Substitutions in a minibinder designed against a DUF6968 domain-containing protein

The target was a DUF6968 domain-containing protein from unclassified Hyphomicrobiales.

Target sequence: MLKRRLNLKIQNSLLFVDIRVFPPRESDGCWMCRYEIEWPEGRQTMEAGGSDSVQSLIGALQMIGADLYTSSYHRNGELQSLGDGWTGYGFPVPYNLRDALIGEDARFF

Starting minibinder sequence: MIRFYLFMANVLYKDEDGKWKDGLVIVFVRTEDLNVKVRATPDSENNRVLVRLKSDSGEVYEEWYPLVGRQVYEVEIDGKTLELDVLFVR

Backbone model:
């Protein structure tokens, strides 16, 4: 299981957004990679698909990036960067959402 | 709530010279207040991919797409419009 925690700053409160990525599983001739995002309002559970395990994993990481960058927390400036010299969340996005990336996310993904 | 779905499939295709090549199909779906399962099944014999979308209610959208660049559509499932983006990379 892969894990990352992002900080969420709402007014003067510090909250966390925990992100989990589970090992890809094969079913019915395709691969599915499950992930969870623990938002303050509830857990989001999603799956990315692919023709092999690596494709499904890459897809899941890009779907997480899409979810983060289109969230109200990102729009409102509440979702914090990774820190330690990395502006952004450390996740890529799908090919058609690249313009949403900021900082080091935009530079390296 | 807006949701994004990806399915990435390796595909064999026949190029302009009749030679078999490896490529990649990426299916991207954007929904609002609608959950779908997304699957892409290549058909190398006919240089196309079958895109299948299934909602939680069980409604199915299924269509063949040629392996040509980027194709963007609006699709209706469960009375709701979703964005379907099919990208072929060679």
């Amino acid at each position: 299981m892969l894990k990352r925690r992002l900080n969420l700053k709402i007014q003067n409160s510090l909250l966390f957004v925990d992100i989990r990525v589970f090992p890809p599983r094969e079913s019915d001739g395709c691969w599915m990679c499950r992930y969870e995002i623990e938002w303050p309002e509830g857990r989001q559970t999603m799956e990315a698909g692919g023709s092999d395990s690596v494709q499904s994993l890459i897809g899941a990481l890009q779907m997480i990036g899409a979810d983060l960058y289109t969230s109200s927390y990102h729009r409102n400036g509440e979702l914090q960067s990774l820190g330690d010299g990395w502006t952004g969340y450390g996740f890529p996005v799908p090919y058609n959402l690249r313009d949403a990336l900021i900082g080091e996310d935009a530079r390296f993904f | 709530m807006i949701r994004f779905y990806l399915f990435m499939a390796n595909v064999l295709y026949k190029d302009e010279d009749g030679k078999w090549k490896d490529g990649l199909v990426i299916v991207f779906v954007r929904t609002e207040d609608l959950n779908v399962k997304v699957r892409a099944t290549p058909d190398s014999e006919n240089n196309r991919v079958l895109v299948r979308l299934k909602s939680d209610s069980g409604e199915v959208y299924e269509e063949w797409y040629p392996l040509v660049g980027r194709q963007v559509y609006e699709v209706e499932i469960d009375g709701k419009t979703l964005e379907l983006d099919v990208l072929f990379v060679r």

Every structure and binding outcome described here was predicted by computation rather than measured.

The first variant carried L6I, and predicted binding was reduced relative to the starting design. In the binder's first strand, I6 kept the leucine's backbone hydrogen bonding to target G49 and its contacts with target G59, Q62, M63 and P94. Elsewhere, binder I26 and D85 stopped packing against target Y95. The cost may therefore have been indirect, and the starting design remained the running best.

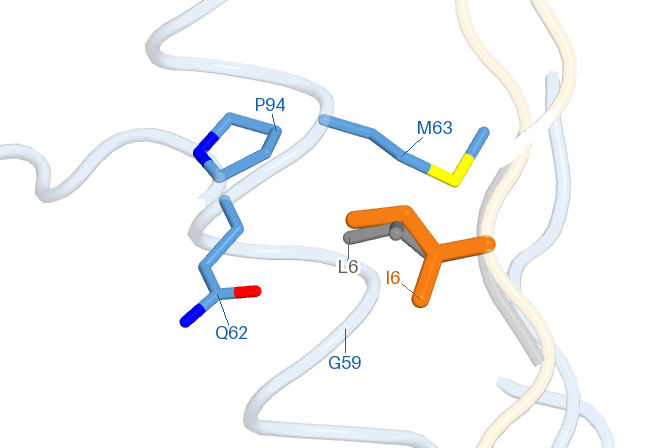
L6I near target G59, Q62, M63 and P94, with the old side chain in gray, the new one in orange and target residues in blue. Each close-up shows one of several predicted models, with close polar atoms joined by dashes; only those that persist from model to model count as bonds in the text.

Combining L6M with R39D greatly reduced predicted binding, and the complex could not be modelled reliably. Binder R39, in the third strand, had touched target C30 and hydrogen-bonded to the backbone of target D28. A short, negative aspartate might have been unwelcome near that acidic residue, but its effect could not be separated from that of the methionine.

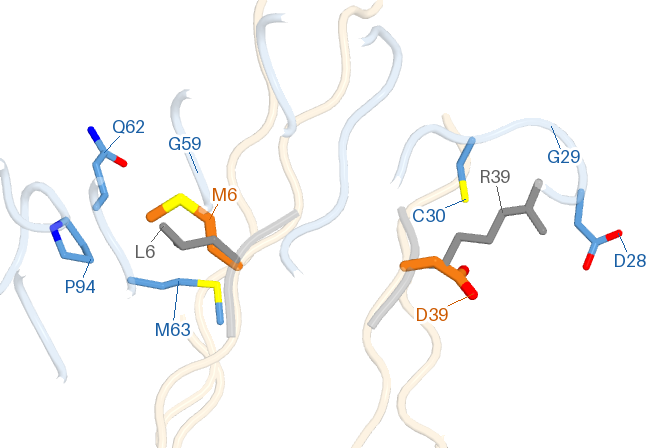
L6M and R39D with target D28, C30, G59, Q62, M63 and P94.

F28V, in the binder's second strand, improved predicted binding. The phenylalanine had rested against the target loop of P94, Y95, N96 and L97. Valine gave up L97 but still reached the others, while binder F4 gained contact with target P94. A smaller side chain, well suited to a strand, may have let this loop settle closer to F4. This variant became the running best.

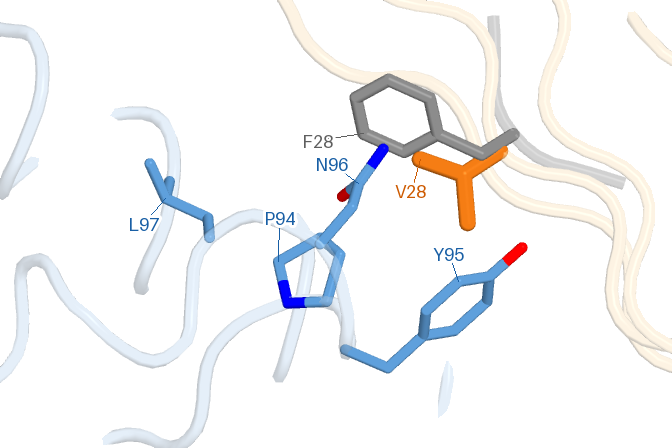
F28V beside target P94, Y95, N96 and L97.

Predicted binding improved when L6I and V86M were added together. Binder I6 kept its backbone pairing with target G49 and its contacts with the target helix at G59, Q62 and M63, but lost P94. In the seventh strand, binder V86 had only grazed target Y95, whereas M86 and its neighbor L87 both formed backbone hydrogen bonds to it. Binder N10 traded a hydrogen bond to target S51 for packing, and binder R3 drew away from target M46. Since L6I alone had been unfavorable, a better seating of Y95 was a plausible explanation, although the earlier test had lacked F28V. Both substitutions were carried forward.

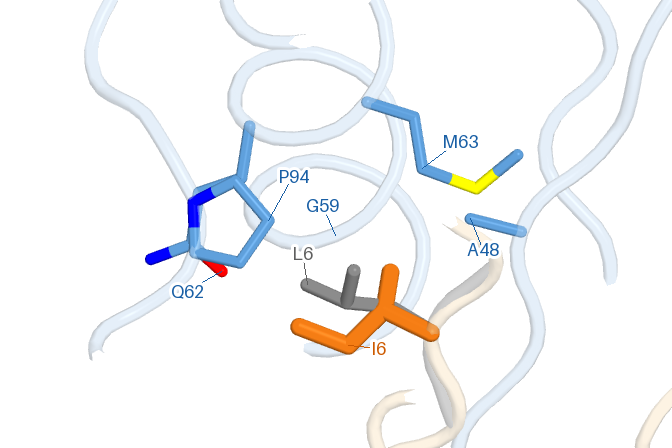
L6I with target A48, G59, Q62, M63 and P94.

With F7L, predicted binding was reduced. The ring of binder F7 had covered target C30, G49 and G50, whereas leucine reached only G49. Binder F4 also lost target P94, and the hydrogen bonds from binder N10 to target D52 and from binder R39 to target D28 disappeared. Glycines leave a strand's backbone exposed, and a flat ring probably covered that surface better than a branched chain. F7 was retained.

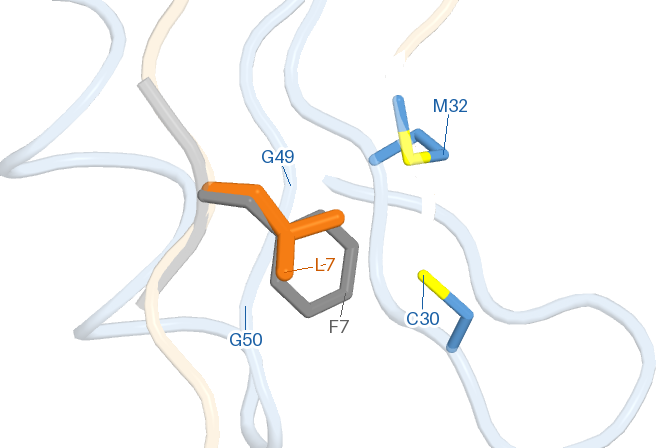
F7L over target C30, M32, G49 and G50.

The pair F4Y and L87A left predicted binding essentially unchanged. Binder Y4 kept the phenylalanine's contacts with target A66, P94 and L97 and added T70. Binder A87 still touched target Y95 and kept its backbone hydrogen bond, suggesting that a large side chain was dispensable there. A salt bridge also appeared between binder K37 and target E47, without net benefit, and neither substitution was kept.

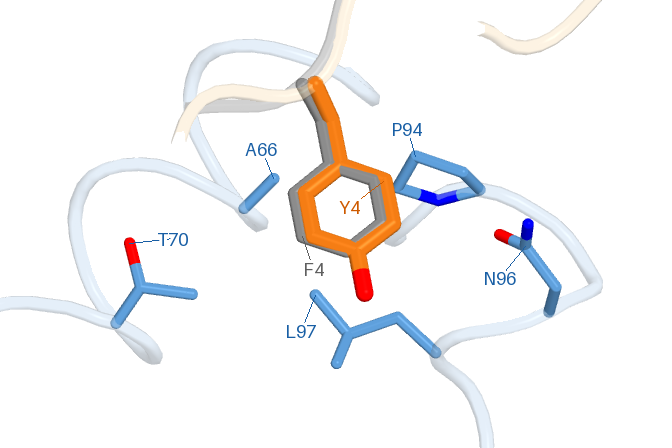
F4Y among target A66, T70, P94, N96 and L97.

K37S made no appreciable difference to predicted binding. In the running best, this third-strand lysine only brushed target E47, and serine had no persistent target contact. The positive charge apparently contributed little, and the lysine stayed.

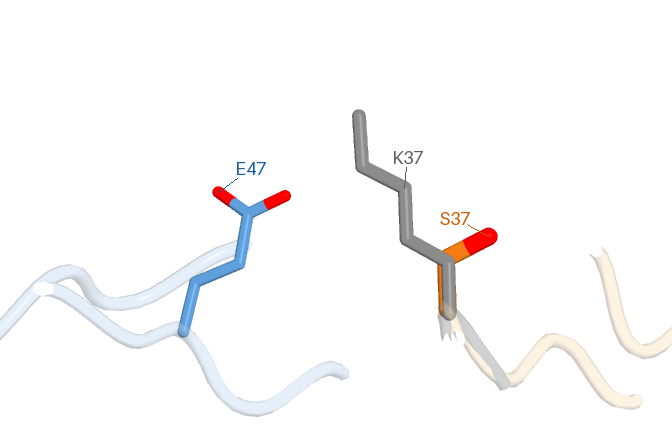
K37S near target E47.

Predicted binding was likewise unchanged by A9S with K37R. Binder S9, like the alanine, lay at the margin of target S51 and Q55, and binder R37 found no lasting partner despite retaining the charge. Binder N10 lost its packing against target S51. Both substituted positions seemed peripheral, and the variant was set aside.

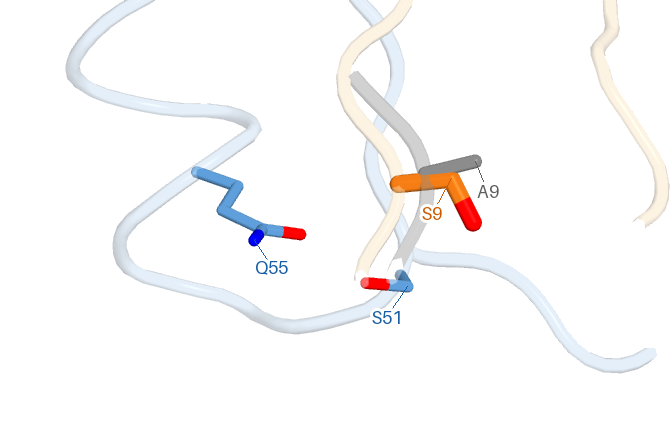
A9S beside target S51 and Q55.

F4Y together with Y5I gave about the same predicted binding as the running best and was not adopted. Binder Y4 again occupied the patch formed by target A66, P94 and L97. Binder Y5 had leaned on target M46, whereas I5 met target M63, and binder R3 picked up M46. The hydrogen bond from binder N10 to target D52 was lost. Exchanging one methionine contact for another appeared tolerable.

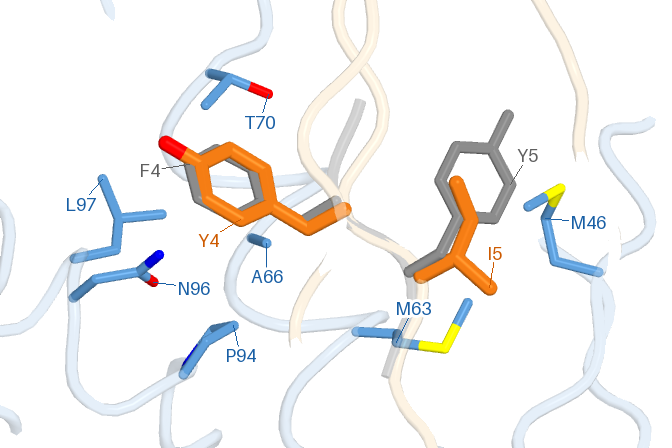
F4Y and Y5I with target M46, M63, A66, P94 and L97.

N10I with L24Y reduced predicted binding. Binder N10 had hydrogen-bonded to target D52 and Q55. Isoleucine kept the backbone bond to target S51 and lay against Q55, but its nonpolar side chain could not replace those polar interactions. In the second strand, binder Y24 made fuller contact with target Q55 than leucine had. The lost hydrogen bonds were a plausible cause, though the tyrosine could also have contributed. The running best stood.

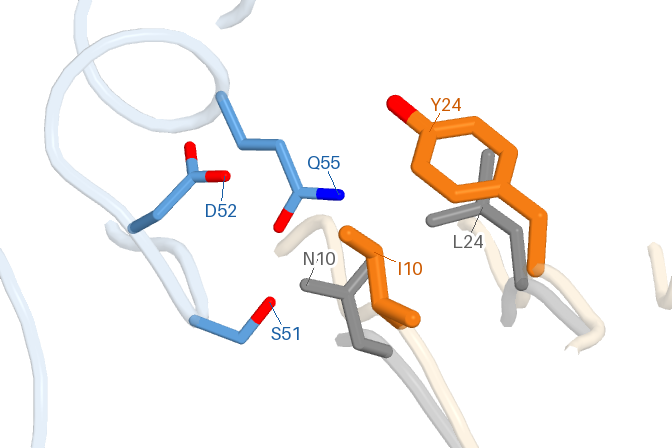
N10I and L24Y near target S51, D52 and Q55.

A large reduction in predicted binding followed N10P with V28L. Binder P10 touched target S51 and Q55 but made none of the asparagine's hydrogen bonds, including the backbone bond to S51; proline has no backbone NH to donate. Binder L28 kept target P94 but exchanged Y95 for N96, while binder F4 lost target P94 and binder D85 lost its hydrogen bond to target N96. Either disturbed region could have accounted for the result, and both substitutions were discarded.

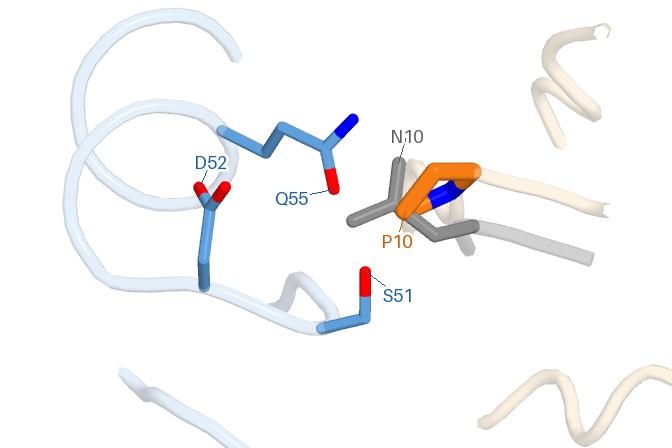
N10P with target S51, D52 and Q55.

A9T alone left predicted binding unchanged and was not retained. Threonine, like alanine, scarcely reached target S51 and Q55. Binder N10 lost its packing against target S51 and its hydrogen bond to target D52, and binder R39 lost its bond to target D28, which suggested that these particular contacts were expendable.

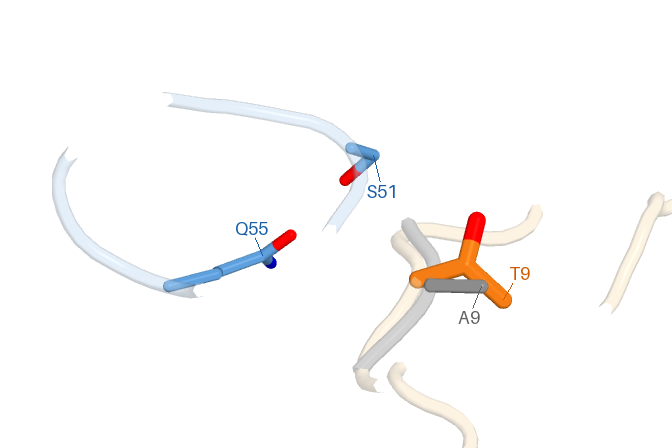
A9T next to target S51 and Q55.

For I6R with A9M, predicted binding was greatly reduced. Binder R6 preserved the isoleucine's backbone pairing and helix contacts and even added a hydrogen bond to target Q62, but binder M8 lost target I58 and binder N10 lost contacts with target S51 and D52. Binder M9 remained peripheral. The contacts alone did not explain so large a drop; the likelier cause was the cost of enclosing a charge beside target G59 and M63. The variant was not carried forward.

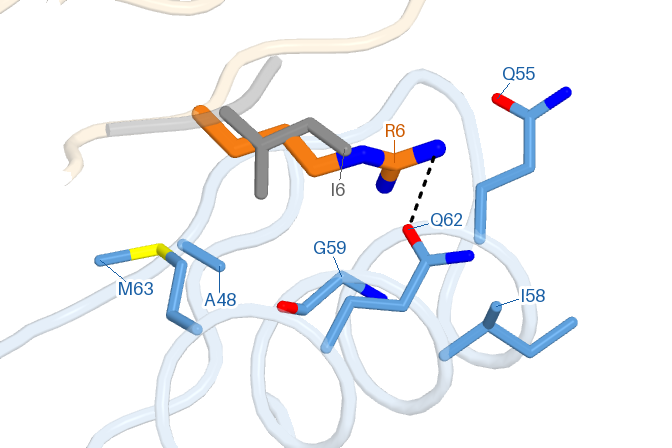
I6R among target Q55, I58, G59, Q62 and M63.

F7K with M86L also reduced predicted binding sharply, leaving no trustworthy model of the complex. Binder F7 had covered target C30, G49 and G50, and the backbone of binder M86 had bonded to target Y95. Replacing the ring with a flexible, charged chain was a reasonable suspect given the F7L result, but M86L was never tested alone. Neither was kept.

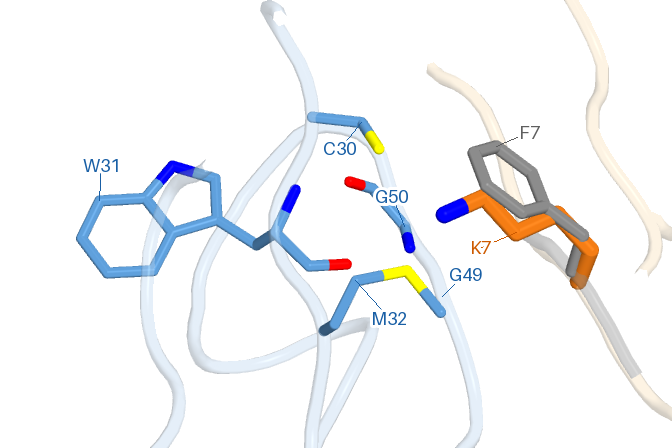
F7K, laid onto the running best's pose, with target C30, W31, M32, G49 and G50.

R3L had little effect on predicted binding. Near the start of the binder's first strand, arginine had only skimmed target Q44 and M46. Leucine made a nonpolar contact with M46, but binder F4 lost target P94, possibly offsetting it. The running best kept R3.

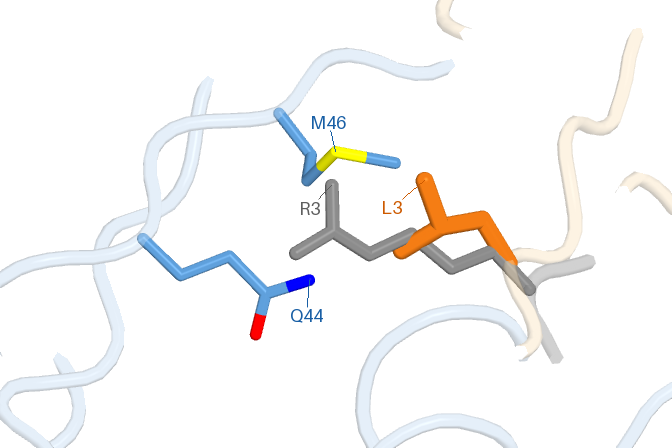
R3L beside target Q44 and M46.

Predicted binding was unchanged with F7Y and R70H. Binder Y7 preserved the ring's contacts with target C30, G49 and G50 and added a hydrogen bond to the G50 backbone. In the sixth strand, binder H70 largely withdrew from target Y95, which the arginine had contacted. Binder N10 exchanged packing against target S51 for a hydrogen bond. The result fitted a preference for an aromatic at position 7, although a gain and a loss might have cancelled, and the variant was not adopted.

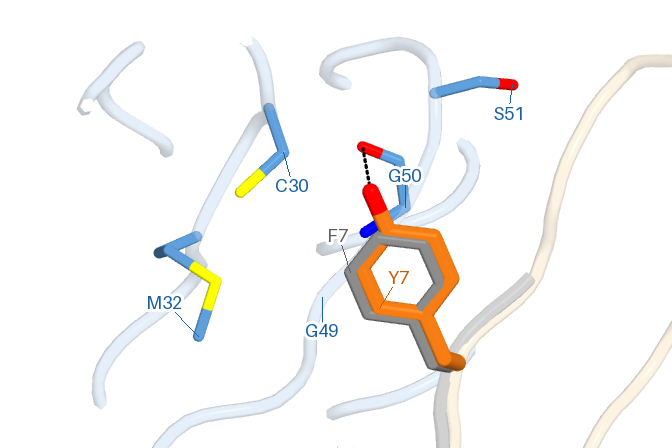
F7Y over target C30, M32, G49, G50 and S51.

M8Y with A9V improved predicted binding and gave a new running best. Binder Y8 kept the methionine's backbone hydrogen bonds to target G49 and S51 and its contact with Q55, exchanged I58 for G59, and hydrogen-bonded to Q62. Binder V9 only grazed target S51. Binder R39 left target D28 to contact M32 and form a salt bridge with E47, while binder F7 lost target G50 and binder N10 lost target D52. Tyrosine plausibly suited the helix by offering a ring to its glycine and a hydroxyl to its glutamine, but valine may also have helped by stabilizing the strand.

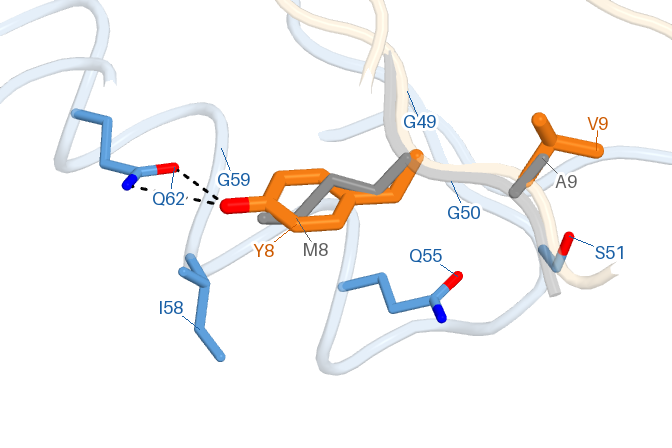
M8Y and A9V with target G49, S51, Q55, I58, G59 and Q62.

This variant was the best overall. It carried L6I, M8Y, A9V, F28V and V86M, had a confidently modelled interface, and showed greatly improved predicted binding relative to the start.

Final minibinder sequence: MIRFYIFYVNVLYKDEDGKWKDGLVIVVVRTEDLNVKVRATPDSENNRVLVRLKSDSGEVYEEWYPLVGRQVYEVEIDGKTLELDMLFVR

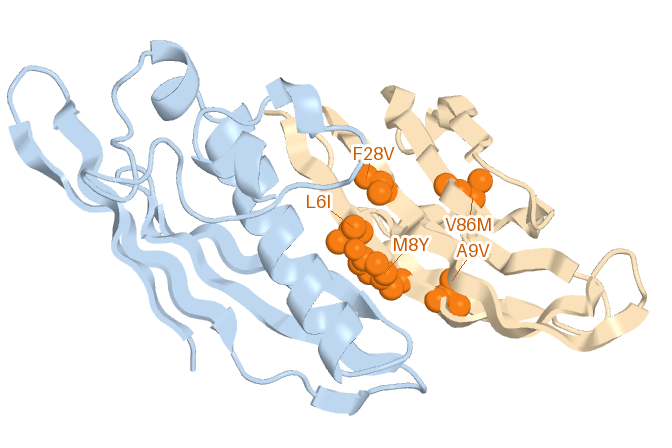
The final complex, with the target in pale blue, the binder in pale orange and side chains that differ from the start as orange spheres.

The predictions favored a binder whose first strand paired with target G49 and S51 through the backbone of positions 6, 8 and 10. Along that strand, they favored an aromatic at 4 against target A66, P94 and L97, a branched nonpolar residue at 6 against G59 and M63, and an aromatic at 7 over C30 and G49. Tyrosine at 8, tested with valine at 9, reached target Q62, and asparagine at 10 supplied a polar partner for target Q55. Around target P94 and Y95, the preferred arrangement was a small valine at binder position 28, contacts from binder I26, R70 and D85, and backbone hydrogen bonds from positions 85 to 87. Binder R39 ended up paired with target E47, whereas positions 3, 9 and 37 tolerated the single substitutions tried there. Leucine at 7 was disfavored. So were variants with a positive charge at 6 or 7, aspartate at 39, or isoleucine or proline at 10, although each of these was tested only alongside another substitution.